Antibody Fv variants against a bacterial GIY-YIG domain-containing protein

Target, the GIY-YIG domain-containing protein: MENWTLTWTKLTPLEKKSVEALPNDLPGVYRLSYKAEDGNYYVFYVGKAEDINVRLSQHLSPNEDNVCIKNYISTKSCFFRYAKITESYIRDAAEKQMYKQHEPTCNDKEPDGRDDVKVNLT

Starting Fv, with VH and VL each numbered sequentially: VH: QVQLVQSGSELKKPGASVKVSCKASGYTFTSYAMNWVRQAPGQGLEWMGWINTDTGKPTYAQGFTGRFVFSLDTSVSTAYLQISSLKAEDTAVYYCARDRLRLYRPGFTLSALAVWGQGTTVTVSS VL: DIQMTQSPSTLSASVGDRVTITCRASQSVYNVLAWYQQKPGKAPKLLIYKTSKLQSGVPSRFSGSGSGTEFTLTISSLQPDDFATYYCQQAFDLPLTFGQGTKLEIK

Modelled complex:
Amino acid sequence: MENWTLTWTKLTPLEKKSVEALPNDLPGVYRLSYKAEDGNYYVFYVGKAEDINVRLSQHLSPNEDNVCIKNYISTKSCFFRYAKITESYIRDAAEKQMYKQHEPTCNDKEPDGRDDVKVNLT
Amino acid sequence: QVQLVQSGSELKKPGASVKVSCKASGYTFTSYAMNWVRQAPGQGLEWMGWINTDTGKPTYAQGFTGRFVFSLDTSVSTAYLQISSLKAEDTAVYYCARDRLRLYRPGFTLSALAVWGQGTTVTVSS
Amino acid sequence: DIQMTQSPSTLSASVGDRVTITCRASQSVYNVLAWYQQKPGKAPKLLIYKTSKLQSGVPSRFSGSGSGTEFTLTISSLQPDDFATYYCQQAFDLPLTFGQGTKLEIK
């Protein structure tokens, strides 16, 4: 049983300026949230990428295929957090565990990931 | 076993106040959102809002932002609904209901109401 | 606010029947939909969450399907214990909203 601890960034506005400021070739996992009128942040998507800068830019693009994500981005004030994860199999496990933990509104399908790799998501 | 036990039925006159309690057992009280749901006689279910049991911060649905107050006493794993200046139209069964998902900071997901109290009937008549 | 409209309002059926209850949302709620059963004088009971996921302890004769704005609850072979009122509920956006209910009665 492998165990991994993640280092999460602060909530950052999901907008072009913030995403363009990210490093290139940044592998890891991320969560997307919107800020509701009650002041709470509600998680609507969890993901992984070999390059988080590229993946977040795609979510902000008019060509975003996930209509649920597009709806939240166009109608809400949205934010992201990420954690760098160099190894692909650890990203897979983290994504699966985030999906199970948050059950995000815009994720359609449980991701594949190893059950013998535990990722501490806090 | 996970359980929510509510206080007994109340008969009140218009203008009075009522405080409904909802005592949780069998789980860590501060780890799950607590919701309040109203059901008027012969009517459907109406979500009133939720309270973050870790922080005590309430969220109210529109229409419940005035006379309705959610509160907690975490030392006894209990959530409260207080209704002031009672009106006849407040006559209903009031349920507490726990979300199925654990609260995580800073992001939340509300999902579905997995555990329900037995309900508290509040009757307001002159 | 997202309105949830159920049909039919009342359904008469016999033990052994296959029954279907429909829930329509005023805008897409994607798959973020739950179904509840309520018997007279009792609290609602969660049956299904995320459109098709069966809550623990719920019999497999209950199933859910749909997406976006149209959803169904199906009981494959109706049992005496299933005569109740059924509610759908979306959790896609605040406020959480319920359908008006479908009463399932003995024919």
């Amino acid at each position: 049983m492998e165990n991994w601890t993640l280092t999460w960034t602060k909530l950052t506005p999901l907008e072009k300026k913030s995403v363009e400021a990210l490093p290139n070739d940044l592998p890891g996992v991320y969560r997307l949230s919107y800020k509701a009128e009650d002041g709470n942040y509600y998680v609507f998507y969890v993901g992984k990428a070999e390059d988080i800068n590229v993946r977040l830019s795609q979510h902000l693009s008019p060509n975003e295929d996930n209509v649920c994500i597009k709806n939240y981005i166009s109608t809400k004030s949205c934010f992201f957090r990420y954690a760098k994860i160099t190894e692909s199999y650890i990203r897979d496990a983290a994504e699966k565990q985030m999906y199970k933990q948050h059950e995000p509104t815009c994720n359609d399908k449980e991701p594949d990931g190893r059950d013998d790799v535990k990722v501490n998501l806090t | 076993q996970v359980q929510l036990v509510q206080s007994g039925s109340e008969l009140k006159k218009p203008g009075a106040s009522v405080k409904v309690s909802c005592k949780a057992s069998g789980y860590t009280f501060t780890s799950y959102a607590m919701n309040w749901v109203r059901q008027a006689p012969g009517q459907g279910l109406e979500w009133m809002g939720w309270i973050n049991t870790d922080t005590g911060k309430p969220t109210y649905a529109q229409g419940f932002t005035g006379r309705f107050v959610f509160s907690l006493d975490t030392s006894v794993s209990t959530a409260y609904l207080q209704i002031s200046s009672l009106k006849a139209e407040d006559t209903a069964v009031y349920y507490c209901a726990r979300d199925r998902l654990r609260l995580y900071r800073p992001g939340f997901t509300l999902s579905a109401l997995a555990v329900w109290g037995q309900g508290t009937t509040v009757t307001v008549s002159s | 606010d997202i309105q949830m409209t159920q049909s039919p309002s009342t359904l008469s059926a016999s033990v052994g029947d296959r029954v279907t209850i429909t829930c329509r949302a005023s805008q897409s709620v994607y798959n973020v939909l739950a179904w509840y059963q309520q018997k007279p004088g009792k609290a609602p009971k969660l049956l299904i969450y995320k459109t098709s996921k069966l809550q623990s302890g719920v019999p497999s004769r209950f199933s859910g399907s749909g997406s976006g704005t149209e959803f169904t609850l199906t009981i494959s072979s109706l049992q005496p214990d299933d005569f109740a009122t059924y509610y759908c509920q979306q959790a896609f956006d605040l406020p959480l909203t319920f359908g008006q209910g479908t009463k399932l009665e003995i024919k």

The structures are modeled rather than measured, so every effect on binding should be read as a prediction.

1. The predicted verdict on VH P106S is improved binding. In CDR-H3, VH Pro106 lies against target Leu11 and Arg81. Serine gives up that packing and hydrogen-bonds to target His102, while VL Phe92 gains contact with target Thr105. A small hydroxyl, or a less constrained backbone, may suit this polar site better than the proline ring. The variant becomes the baseline.

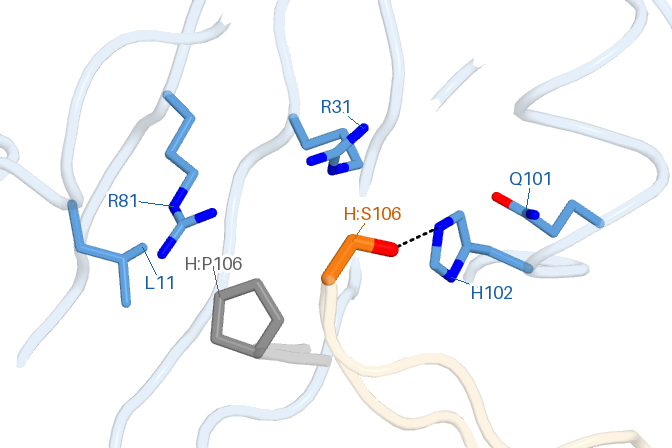
VH P106S near target Leu11, Arg31, Arg81 and His102, with the old side chain gray, the new one orange and target residues blue. Each close-up shows one of several predicted models, with close polar atoms joined by dashes; the text follows the consensus of the predictions, so the two can differ.

2. The computed affinity conferred by VH L110I trails that of the baseline. Leucine and isoleucine at this CDR-H3 position both rest on Tyr42, in a target strand, so the contacts alone do not explain the loss. Branching nearer the backbone may fit the ring less comfortably. Leucine stays.

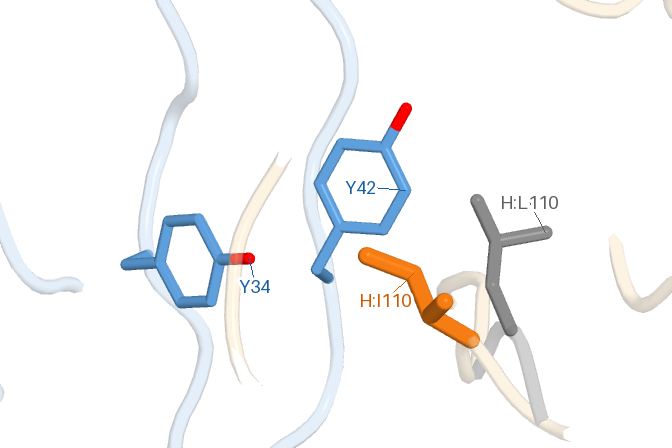
VH L110I beside target Tyr34 and Tyr42.

3. The VH L110Y variant is predicted to show far weaker binding than the baseline. Tyrosine still meets target Tyr42, but two hydrogen bonds disappear elsewhere: VH Trp50 to Tyr42, and VL Tyr30 to the backbone of target Val67. The larger side chain probably shifts its neighbors, and it is not kept.

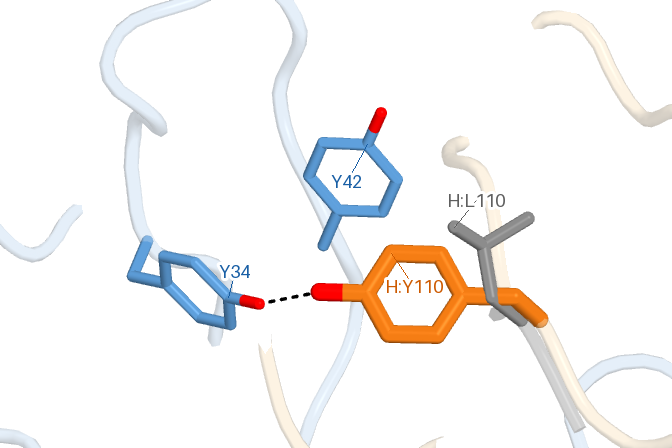
VH L110Y with target Tyr34 and Tyr42.

4. With VL Y30R installed, the Fv is predicted to be an inferior binder. In CDR-L1, VL Tyr30 covers target Val67 and Cys68 and hydrogen-bonds to the Val67 backbone. Arginine keeps only Cys68, which VL Phe92 now also touches, and adds a salt bridge to target Asp108. That charge pair apparently fails to repay the lost packing and hydrogen bond, so tyrosine remains.

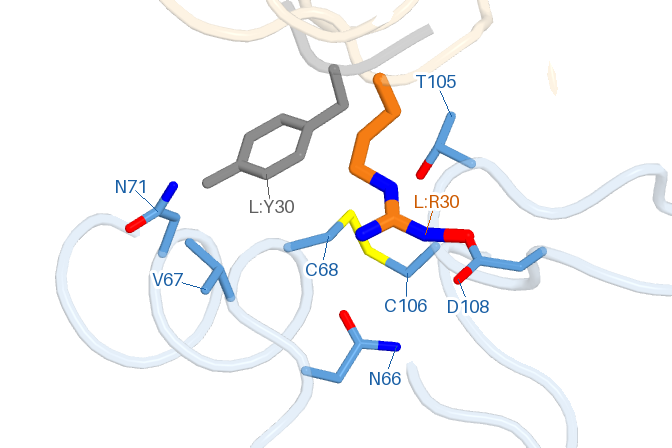
VL Y30R among target Val67, Cys68, Asn71 and Asp108.

5. The modeled verdict on VH R100N is sharply reduced binding. VH Arg100, in CDR-H3, forms a salt bridge with Glu103 in a target loop. Asparagine, short and neutral, finds no lasting partner on the target. A new hydrogen bond from VL Lys50 to the Glu103 backbone evidently cannot compensate, and the baseline stands.

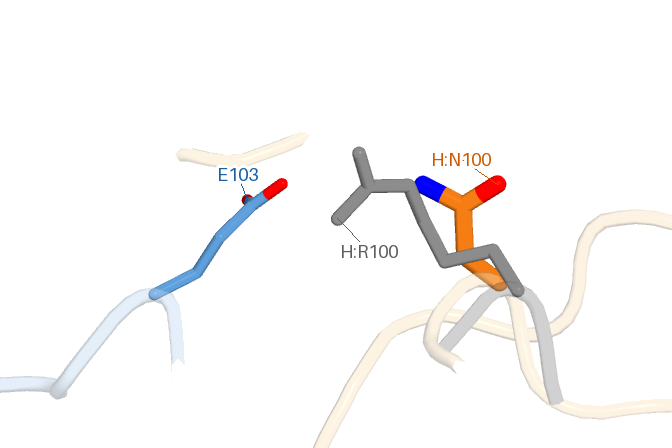
VH R100N opposite target Glu103.

6. The expected affinity conferred by VH R100K falls far below that of the baseline. Lysine preserves the charge yet only grazes target Glu103, while VL Lys50 gains a hydrogen bond to the backbone of target Pro104. Taken with the asparagine variant, this suggests that the salt bridge needs arginine's reach and broad guanidinium group. Arginine is retained.

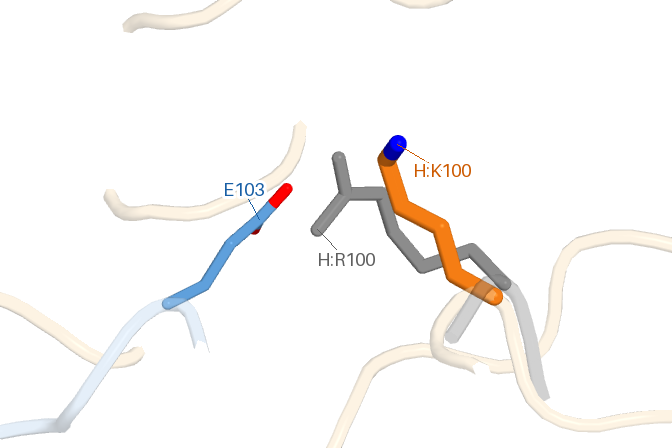
VH R100K opposite target Glu103.

7. The VH G107W variant is predicted to bind much more weakly than the baseline. VH Gly107, in CDR-H3, only brushes target Tyr41, Val43 and His102. Tryptophan presses against target Arg31, Val43, Val46 and His102, and VH Tyr104 reaches target Thr122. However, VH Ser106 loses its hydrogen bond to His102, and VH Phe108 loses both its packing on target Asn40 and its backbone pairing with Tyr41. The added bulk seems to pry the loop from the target strand, so glycine stays.

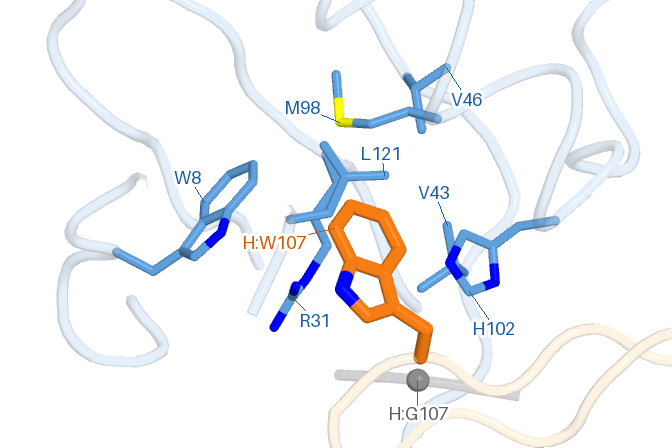
VH G107W among target Arg31, Val43, Val46 and His102.

8. With VH T109G installed, the Fv is expected to be a poorer binder. VH Thr109, in CDR-H3, hydrogen-bonds to the backbone of His102 at the end of a target helix. Glycine hardly contacts that residue, and the bond from VH Ser106 to His102 also goes, although VL Lys50 gains one to the target Pro104 backbone. Threonine probably steadies this part of the loop, and it is kept.

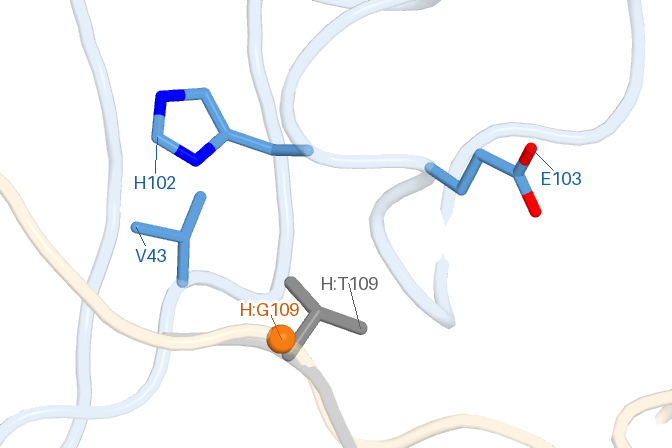
VH T109G near target Val43, His102 and Glu103.

9. The computed verdict on VH T59D is greatly reduced binding. In CDR-H2, VH Thr59 sits against target Asp38 and hydrogen-bonds to both it and Asn40. Aspartate keeps the Asn40 bond but sets a negative charge beside Asp38. VH Trp50 also loses its hold on target Tyr42, and VH Lys57 its bond to Asn40. Repulsion plausibly unsettles the whole patch, and the edit is dropped.

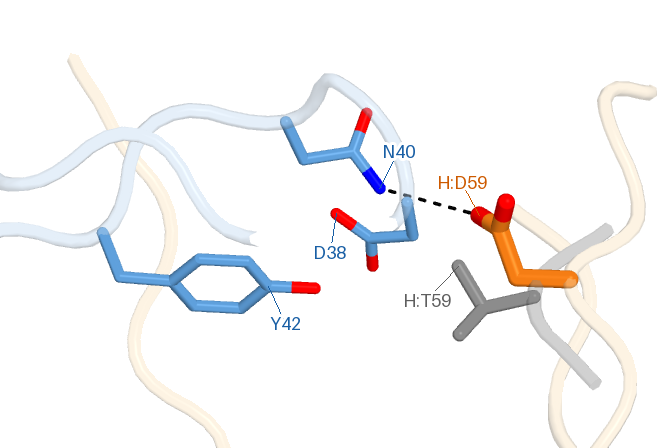
VH T59D with target Asp38, Asn40 and Tyr42.

10. The predicted affinity conferred by VH L101D lags far behind that of the baseline. VH Leu101, in CDR-H3, leans on target Glu103. With aspartate there, the model gives no reliable bound arrangement, so new contacts cannot be assigned. Replacing a nonpolar neighbor of Glu103 with a like charge is a possible cause. Leucine remains.

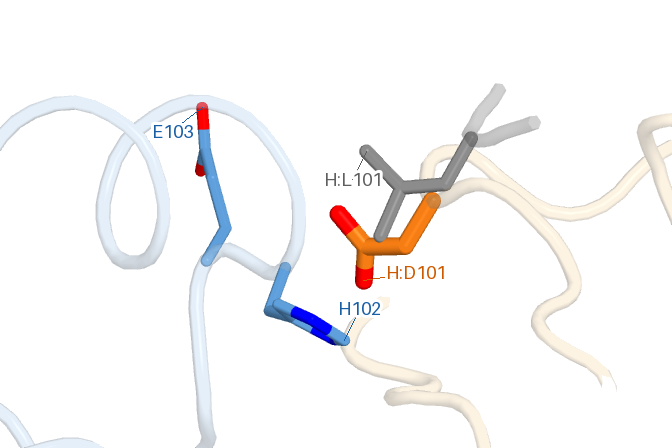
VH L101D with target His102 and Glu103.

11. The VL F92Y variant is expected to show binding about on par with the baseline. Either ring at this CDR-L3 position packs against target Tyr72 and Thr105, and the backbone hydrogen bond to Tyr72 persists. The added hydroxyl finds no target partner, which may explain its lack of effect. Phenylalanine is carried forward.

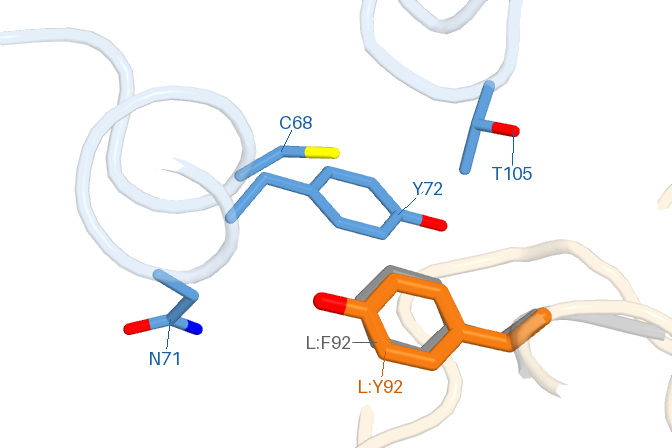
VL F92Y near target Cys68, Asn71, Tyr72 and Thr105.

12. With VH L110F installed, the Fv is modeled as a far inferior binder. Phenylalanine contacts target Tyr42 just as leucine does, leaving no obvious explanation in the contacts. Since isoleucine also loses ground and both aromatic residues lose more, the site appears to select for leucine's size and shape. The baseline is unchanged.

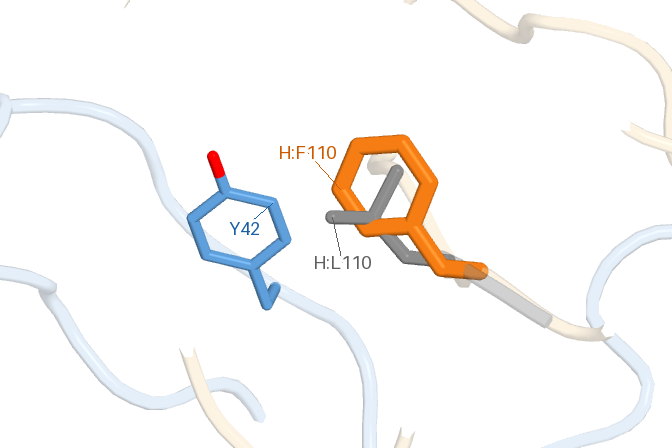
VH L110F beside target Tyr42.

13. The predicted verdict on VL V32D is improved binding. In CDR-L1, VL Val32 simply rests on Thr105 in a target loop; aspartate keeps that contact and adds a hydrogen bond. VH Thr109 gains a further bond to target His102, VL Lys50 engages the target Glu103 backbone, and VL Tyr30 moves from target Val67 to Thr105. The backbone bonds between VL Tyr30 and Val67 and between VL Phe92 and target Tyr72 are lost. Giving the threonine a polar partner, along with this resettling, apparently outweighs the losses. This variant, which retains VH P106S, becomes the baseline.

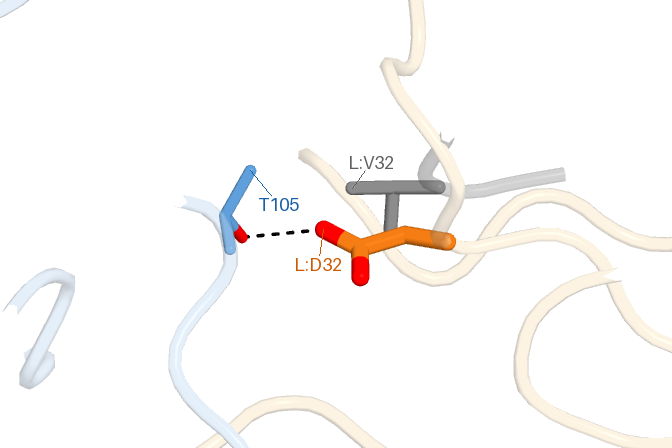
VL V32D beside target Thr105.

14. The computed affinity conferred by VL K50L falls well short of that of the baseline. VL Lys50, in CDR-L2, lies along target Glu103 and hydrogen-bonds to its backbone. The leucine variant yields no trustworthy pose, so any explanation is tentative. Leucine's side chain cannot donate that bond, and it removes a positive charge near both Glu103 and VL Asp32. Lysine stays.

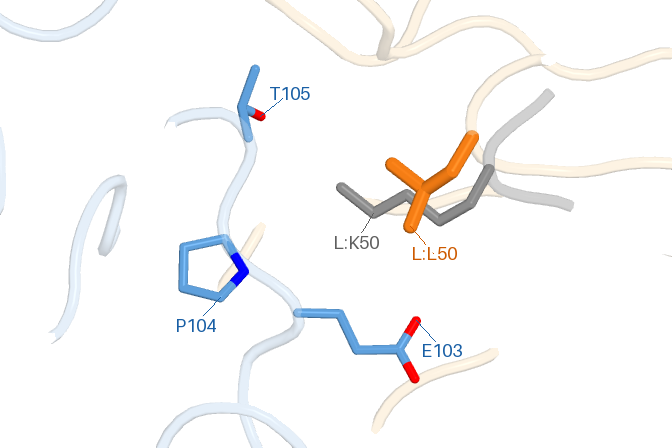
VL K50L with target Glu103, Pro104 and Thr105.

15. The VH L101H variant is predicted to show weaker binding than the baseline. Histidine keeps leucine's contact with target Glu103, hydrogen-bonds to it and also touches target His102. VH Tyr104 gains a bond to target Gln101 and VL Lys53 a salt bridge to Glu103, but VH Thr109 loses its bond to the His102 backbone. That loss, or the cost of stripping water from a polar side chain, may outweigh the gains. Leucine is kept.

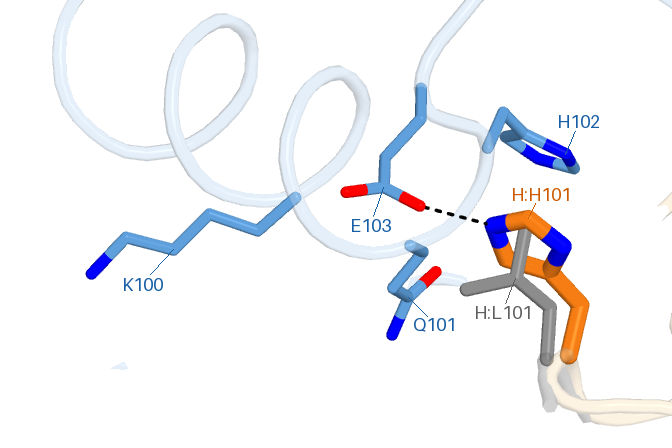
VH L101H near target Gln101, His102 and Glu103.

The best design combines VH P106S + VL V32D and is predicted to bind far better than the starting Fv. In its confidently modeled interface, VH Ser106 hydrogen-bonds to target Arg31 rather than His102, and VL Tyr30 to target Asn71.

Final Fv: VH: QVQLVQSGSELKKPGASVKVSCKASGYTFTSYAMNWVRQAPGQGLEWMGWINTDTGKPTYAQGFTGRFVFSLDTSVSTAYLQISSLKAEDTAVYYCARDRLRLYRSGFTLSALAVWGQGTTVTVSS VL: DIQMTQSPSTLSASVGDRVTITCRASQSVYNDLAWYQQKPGKAPKLLIYKTSKLQSGVPSRFSGSGSGTEFTLTISSLQPDDFATYYCQQAFDLPLTFGQGTKLEIK

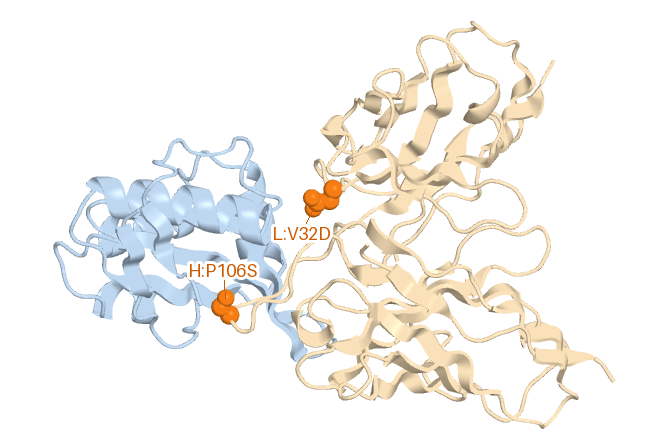
The whole final complex, with the target pale blue, the binder pale orange and the side chains that differ from the start as orange spheres.

The predictions favor a CDR-H3 that lies close along the target's Tyr41 to Val43 strand, with glycine at VH 107, the backbone of VH Phe108 paired to the strand, and leucine at VH 110 against Tyr42. Small hydroxyl side chains suit VH 106 and VH 109, near target Arg31 and His102, and VH 59, at target Asp38 and Asn40. Target Glu103 is best served by arginine at VH 100, leucine at VH 101 and lysine at VL 50. Around target Cys68, Tyr72 and Thr105, the models prefer tyrosine at VL 30 and a hydrogen-bond acceptor such as aspartate at VL 32, and accept phenylalanine or tyrosine at VL 92. VL Asp93 keeps an untested salt bridge to target Lys76.

The predictions disfavor acidic residues facing target Asp38 or Glu103, bulky rings at VH 107 or VH 110, and even conservative replacements of VH Arg100 or VH Leu110. New contacts often bring no predicted gain when they displace existing hydrogen bonds to the target's backbone.